# Side-chain replacements in a minibinder against a bacterial cysteine hydrolase

The target was a bacterial cysteine hydrolase.

Target sequence: MTDTALLIIDVQVAIVTGAYREAEVLAAISDMAGRARAAGTPVIYLQHGEDSYEPMRRGAAGWAIHPEVAPHEGDTVIEKTASDGFYQTGLADQIARLGVRRLVICGLQTEFCVDATARAAISHGFDVVLASDAHTTGDAVSPAETTIRHHNYALGHLAHPDHRILVRPSAQIEFVHAGNLG

Starting minibinder: SPVDGLSEEEKEELGDALEEALLSMLEKATSDEDRQKILKIINAALDIGEEPLIRAAAKVMKIYYNARRQ

Computed backbone of the complex, before any changes:
């Protein structure tokens, strides 16, 4: 039994392609997912979709989870329609049923779905570890690197009386073996 | 694939041209019909599956999606 789950947010073809350090971020996520599975840690994917926006409709090429981080049998995939991964999804109930208290968060985009979901997680009573090198975005108001650095700082400094977001490089995040043997 | 006869360099050039064309179309778009044409081209590029085309489509798609929310 583990109290941690890995939450992979919106690593989908149309979202991740061209993002800052795309290859390195995909590799970091793939590495964490492999380590999580080996330890019996639940791996949960969020997959963003919007029926009124054809490139992100269910089944569209851009909507597909990127093949480099494809879900394995036994992983959970939860579809969502808002930046906040908890909004009108089964995510909170799924995590609670698994006995999970802590989420390791990675994915896209840093300033949208990652930000919104990480903040919502601590409000829902979960602790968070944000994998500092495993979330990314594109250039917009700011260069992507600046946005990523800002969010690693800001999310790691949010005030909450009971829960917090810890920000750690993906290689430093450990996944506990099922049955607490490791 | 519609682009199987192109070299990797030619595919990159096509991606650049596609991006430029889609950005121009987005800038000029004033109607839902104009926007639907843009989305159809984006979908086609994503369906082709070549990296330079996916990159061009994904970039314009993000700009289009963000503009919708204003």
């Amino acid at each position: 039994m583990t109290d941690t789950a890995l939450l992979i947010i919106d690593v989908q073809v149309a979202i991740v392609t061209g993002a800052y350090r795309e290859a390195e971020v995909l590799a970091a996520i793939s590495d964490m997912a492999g380590r999580a599975r080996a330890a019996g840690t639940p791996v949960i994917y969020l997959q963003h979709g919007e029926d009124s926006y054809e490139p992100m409709r269910r089944g569209a090429a851009g909507w597909a989870i990127h093949p480099e981080v494809a879900p394995h049998e036994g992983d959970t995939v939860i579809e969502k329609t808002a930046s906040d991964g908890f909004y009108q999804t089964g995510l909170a109930d799924q995590i609670a049923r698994l006995g999970v208290r802590r989420l390791v968060i990675c994915g896209l985009q840093t300033e949208f779905c990652v930000d919104a979901t990480a903040r919502a997680a601590i409000s829902h009573g979960f602790d968070v570890v944000l994998a500092s090198d495993a979330h990314t975005t594109g250039d917009a108001v700011s260069p992507a690197e600046t946005t990523i650095r800002h969010h690693n700082y800001a999310l790691g400094h949010l005030a909450h009386p009971d829960h917090r977001i810890l920000v750690r490089p993906s290689a430093q995040i450990e996944f506990v073996h099922a049955g607490n043997l490791g | 694939s519609p682009v199987d006869g192109l070299s990797e360099e030619e595919k990159e050039e096509l991606g650049d041209a596609l991006e430029e064309a889609l950005l121009s179309m987005l800038e000029k778009a004033t109607s839902d019909e104009d926007r639907q044409k843009i989305l159809k081209i984006i979908n086609a590029a994503l369906d082709i599956g070549e990296e330079p085309l996916i990159r061009a489509a994904a970039k314009v798609m993000k700009i289009y999606y963000n503009a919708r929310r204003q």

All structures and binding changes here were predicted by a computational model, and none was measured.

## Step 1: R69Y

Let's talk about R69Y. It left predicted binding about the same, and the starting design remained the running best. Arginine and tyrosine both only grazed target E50 from this binder loop, so there was apparently little interaction to lose.

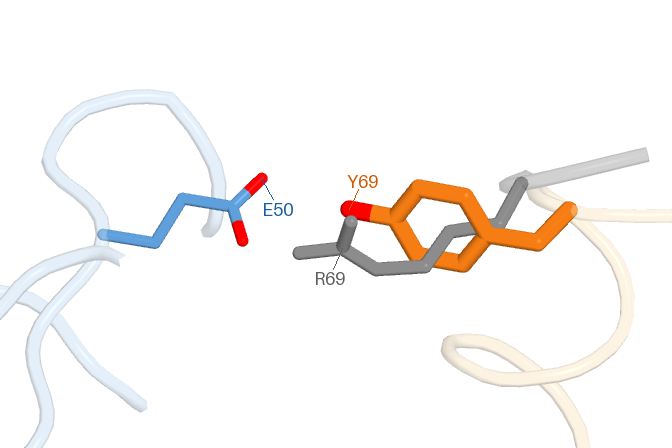
R69Y near target E50, with the old side chain gray, the new one orange and the target blue. The close-ups each come from a single predicted structure, whose polar contacts are dashed; the discussion ignores those that don't recur across predictions.

## Step 2: R55H

Predicted binding under R55H was preserved, and the replacement was not kept. In binder helix 3, R55 had rested against target G18, whereas the shorter histidine hardly reached T17 and G18. That packing seemed to contribute little.

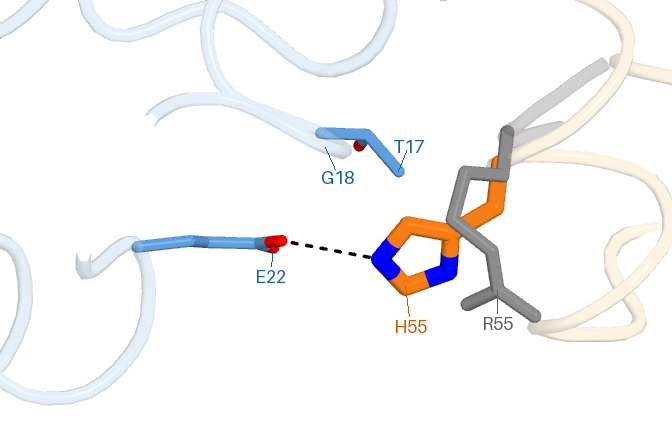
R55H beside target T17, G18 and E22.

## Step 3: I42M, R55S, K62T and Y65S

These replacements, applied together, yielded a looser predicted binder and were dropped. Binder I42 and R55 had touched target P55 and G18, respectively, while K62 had hydrogen-bonded to the target's A14 backbone and Y65 to its E50. The variant could not be placed reliably. Shortening three helix 3 side chains may have removed too much contact.

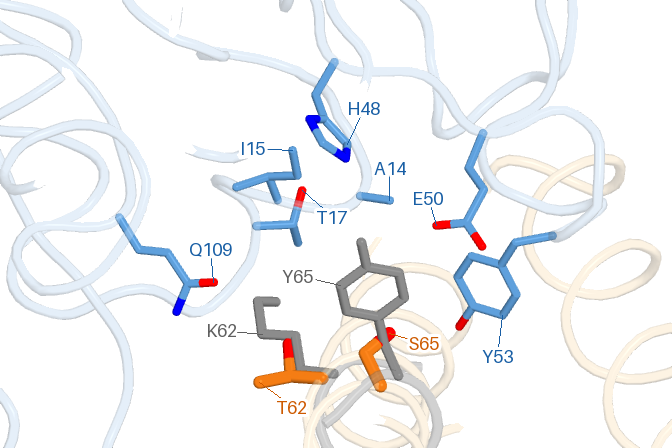
K62T and Y65S laid onto the earlier pose, near target A14, I15, E50 and Y53.

## Step 4: N43S and A58N

Modelled binding after N43S and A58N deteriorated, and neither was retained. N43, in binder helix 2, had lain against target E54 and P55, and A58, in helix 3, against target A14. With no dependable bound structure, lost packing at 43 and crowding at 58 both remained possible.

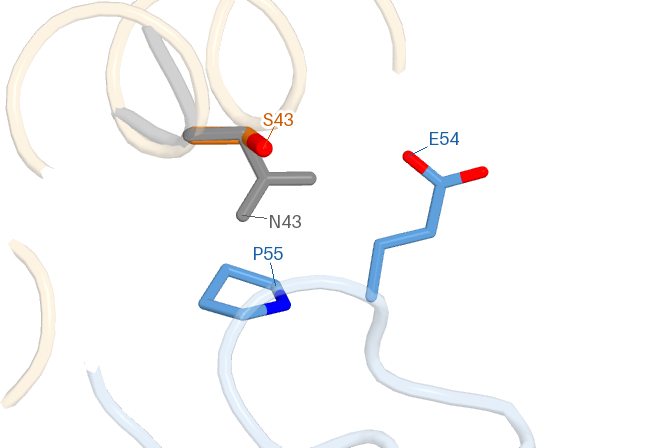
N43S laid onto the earlier pose, beside target E54 and P55.

## Step 5: N43V and Y65L

Consider N43V with Y65L. The pair barely changed predicted binding and was set aside. Valine maintained the contacts with target E54 and P55. Leucine stayed against target Y53 but gave up tyrosine's hydrogen bond to target E50, suggesting that this bond was dispensable here.

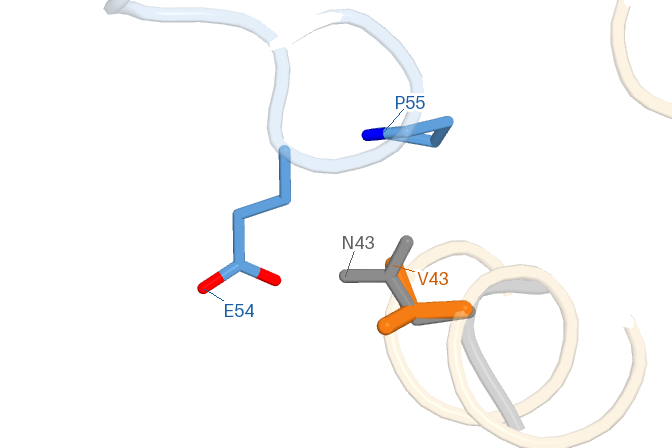
N43V beside target E54 and P55.

## Step 6: Y65W

Predicted binding under Y65W was greatly improved, and this variant became the running best. Tryptophan retained tyrosine's contact with target Y53 and a hydrogen bond to target E50, and added packing against the target's I15, H48, E50 and M56. Binder R68 also reached target Y53. The broad indole probably filled a partly hydrophobic space that tyrosine and leucine had left open.

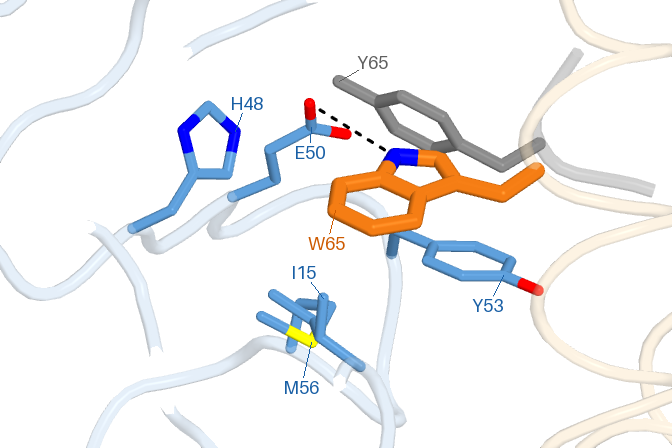
Y65W among target I15, H48, E50, Y53 and M56.

## Step 7: R55Q and A58Y

R55Q and A58Y, applied to the running best, yielded a much looser predicted binder and were discarded. Binder R55 had touched target T17, and A58 had sat against target A14. No trustworthy pose emerged. Since position 55 had tolerated histidine, a bulky ring in alanine's place was the likelier cause, though it was not tested alone.

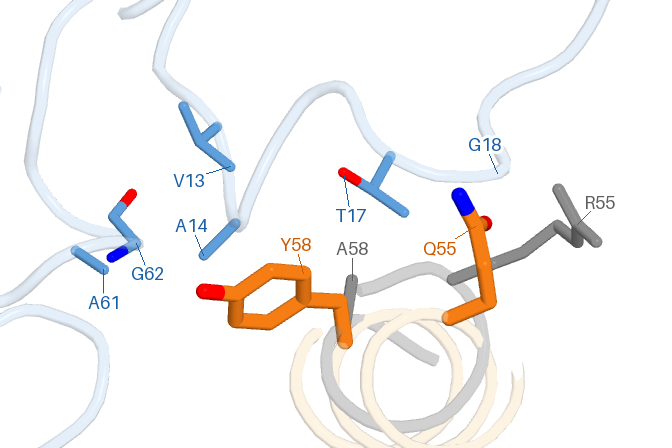
A58Y and R55Q near target V13, A14, T17 and G18.

## Step 8: M61F and Y64I

Computed binding after M61F and Y64I improved, and both helix 3 replacements were carried forward. Binder M61 had contacted target A14, Y53 and P55. Phenylalanine kept these and added target M56, although a backbone hydrogen bond to Y53 disappeared. Isoleucine at 64 only brushed target Y53, where tyrosine had packed against it.

Binder helix 2 also gained contacts: Q36 hydrogen-bonded to the target's S52 backbone, K40 formed a salt bridge with its E54, and L46 met its P55. A rigid ring at 61 may have suited this hydrophobic patch, but the two replacements' effects could not be separated.

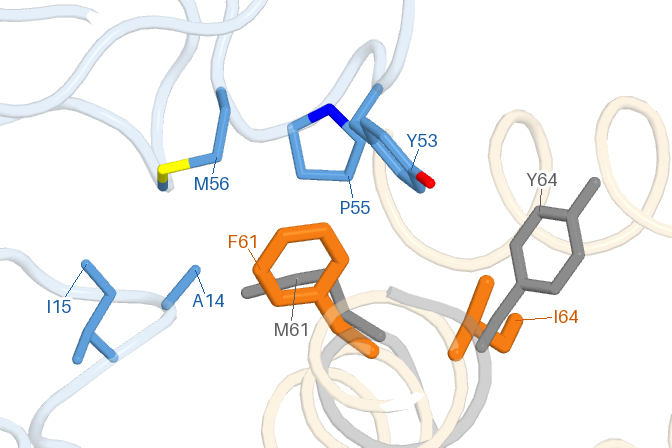
M61F and Y64I beside target A14, Y53, P55 and M56.

## Step 9: N43D, E50D, A58N and N66F

Let's talk about N43D, E50D, A58N and N66F. Together they badly hurt predicted binding and were rejected. Binder N43 had hydrogen-bonded to target E54; aspartate put a negative charge beside that glutamate, while gaining a salt bridge to target R57. Binder loop position 50 made no lasting contact in either form.

N58 gained a hydrogen bond to target T17 but lost alanine's contact with target A14. F66 exchanged a hydrogen bond to target Q109 and contact with F112 for packing against the target's Q109 and G138. Binder K62 also lost its packing against target I15 and its bond to the T17 backbone. Charge repulsion and a disturbed helix 3 fit were both plausible causes.

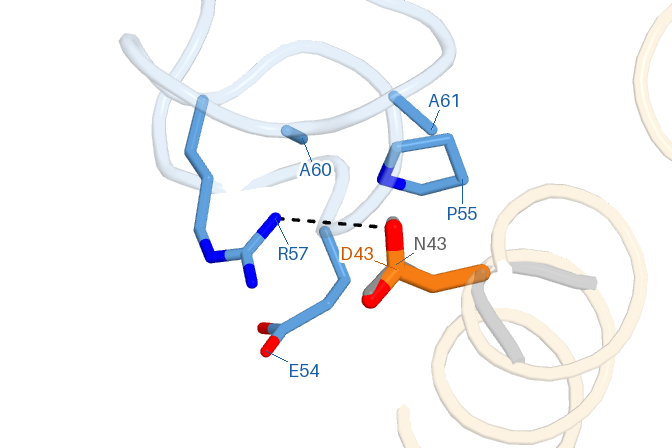
N43D near target E54, P55 and R57.

## Step 10: D47E

Modelled binding under D47E was essentially unchanged, so the running best stood. From binder helix 2, aspartate had scarcely reached target A61. The longer glutamate lay against it and hydrogen-bonded to its backbone, perhaps gaining little because such bonds compete with water.

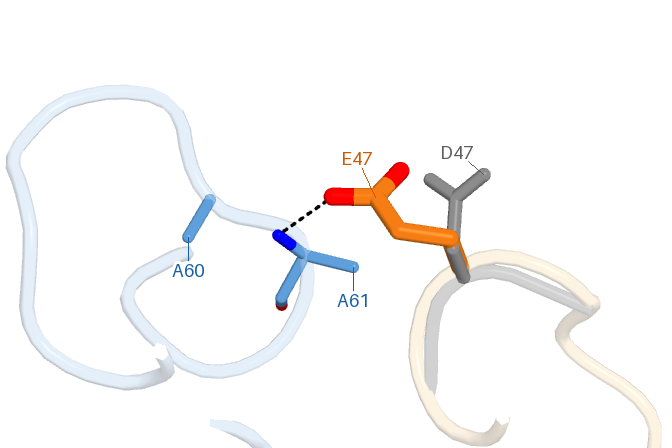
D47E beside target A60 and A61.

## Step 11: R69Y

R69Y, applied to this newer background, yielded a binder predicted to be about equivalent to the running best and was not adopted. Neither loop side chain held a consistent target contact. Binder I42 gained contact with target P55, without evident benefit.

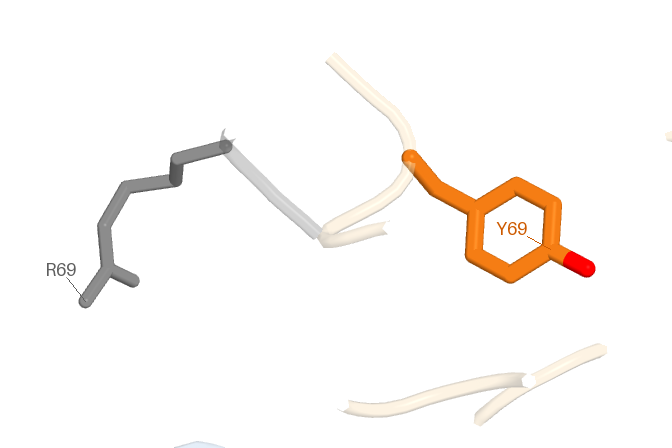
R69Y with the old binder laid onto the new pose and no target residue close enough to draw.

## Step 12: L46P

Predicted binding after L46P deteriorated sharply, and leucine stayed. It had rested against target P55, and the variant had no reliable placement. Proline lacks a backbone amide hydrogen, so it probably distorted binder helix 2 as well as removing leucine's packing.

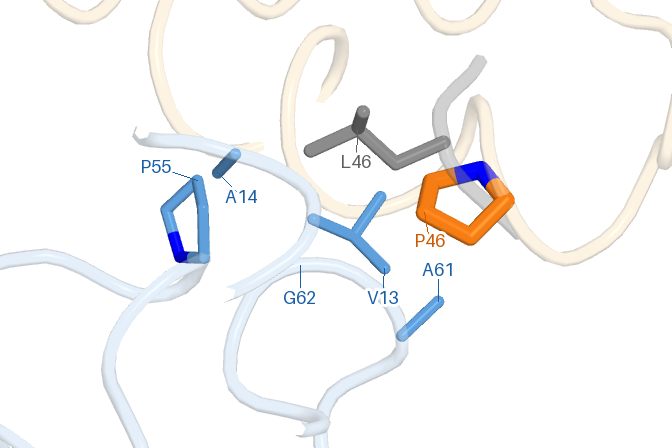
L46P laid onto the earlier pose, near target A14, P55 and A61.

## Step 13: D47E and E51Y

Consider D47E with E51Y. They made little difference to computed binding and were not kept. E47 again bonded to the target's A61 backbone. In binder helix 3, E51 had sat near the similarly charged target E22, whereas tyrosine hydrogen-bonded to E22 and lay against it and target T17. These favorable-looking contacts did not explain the flat outcome.

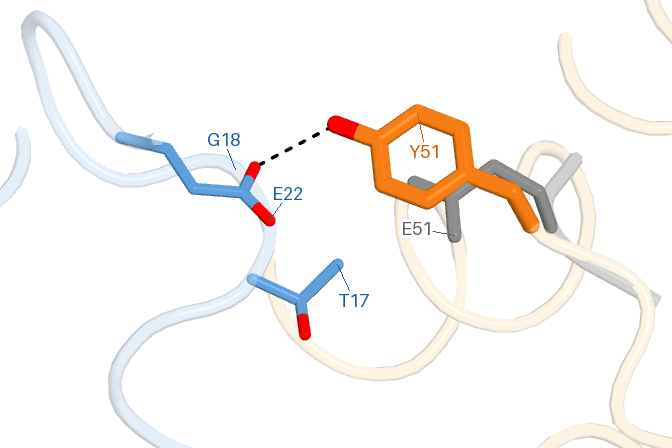
E51Y beside target T17, G18 and E22.

## Step 14: I64T

Predicted binding under I64T was impaired, so isoleucine remained. Both side chains only skimmed target Y53, which left the result locally unexplained. Elsewhere, the binder lost hydrogen bonds from Q36 and N43 and packing from L46, while I42 and R55 gained contacts. Threonine, more polar and less suited to helices, may have shifted how the binder sat.

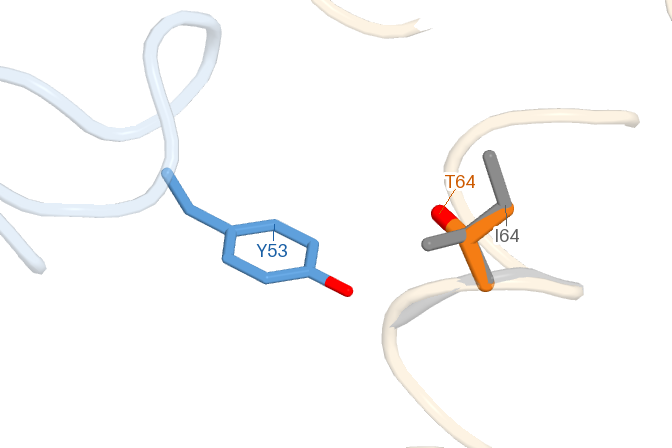
I64T beside target Y53.

## Step 15: L39I, D47E, E51Y and R69Y

These replacements, applied together, yielded a tighter predicted binder, which became the running best. In binder helix 2, I39 contacted target Y53 and P55, as leucine had. E47 and Y51 repeated their bonds to target A61 and E22, and Y69 grazed target E50. Binder K59 met target G18, while K40 lost its salt bridge.

Only L39I had not already appeared in a neutral variant. Its different branching may have refined the fit, but it was never isolated, and small effects could have added up.

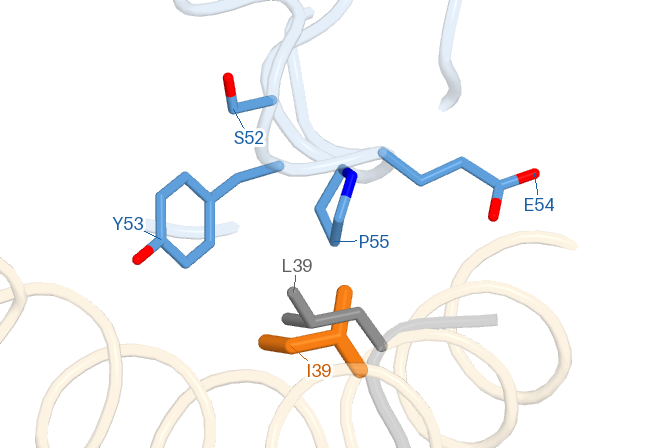
L39I near target S52, Y53, E54 and P55.

## Step 16: E47Q

Modelled binding after E47Q remained comparable, and glutamate stayed. Glutamine lost the hydrogen bond to the target's A61 backbone and most of the contact there, again suggesting that this interaction mattered little.

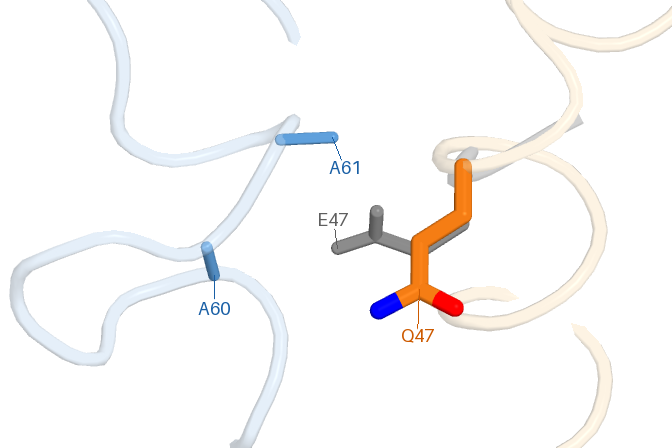
E47Q beside target A60 and A61.

## Step 17: I54S

Let's talk about I54S. It hardly changed predicted binding and was not retained. In binder helix 3, isoleucine had leaned on target T17, which the smaller serine scarcely reached. That contact appeared to be peripheral.

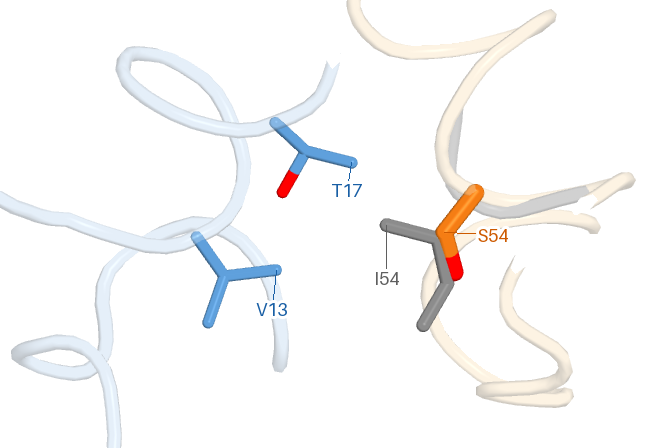
I54S beside target V13 and T17.

## The resulting design and the target's preferences

The overall best design came from step 15. It carried L39I, D47E, E51Y, M61F, Y64I, Y65W and R69Y, and was predicted to bind far better than the start, with a confidently modelled interface.

Final sequence: SPVDGLSEEEKEELGDALEEALLSMLEKATSDEDRQKIIKIINAALEIGEYPLIRAAAKVFKIIWNARYQ

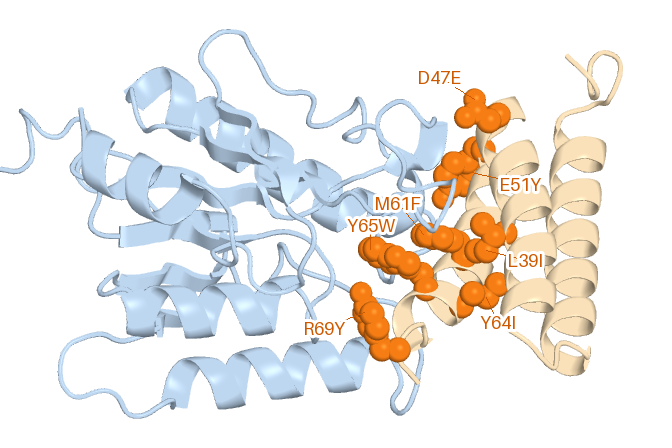
The final complex, with the target pale blue, the binder pale orange and the side chains that differ from the start as orange spheres.

The predictions favored broad hydrophobic packing over target A14, I15, Y53, P55 and M56. Tryptophan at binder position 65 had the clearest support, while phenylalanine at 61 and isoleucine at 39 appeared in favorable combinations. Around them, the preferred binder had aliphatic side chains at 46 and 64, a small alanine at 58, hydrogen bonds from Q36, N43, K62 and N66, and a salt bridge from R68 to target E50. Binder positions 47, 51, 54, 55 and 69 tolerated change, and extra hydrogen bonds alone brought no clear gain.

The predictions argued against proline at binder position 46 and threonine at 64. Less certainly, because the evidence came from combined replacements, they also favored avoiding a larger residue at 58, an acid at 43 beside target E54, and short polar side chains at both 62 and 65.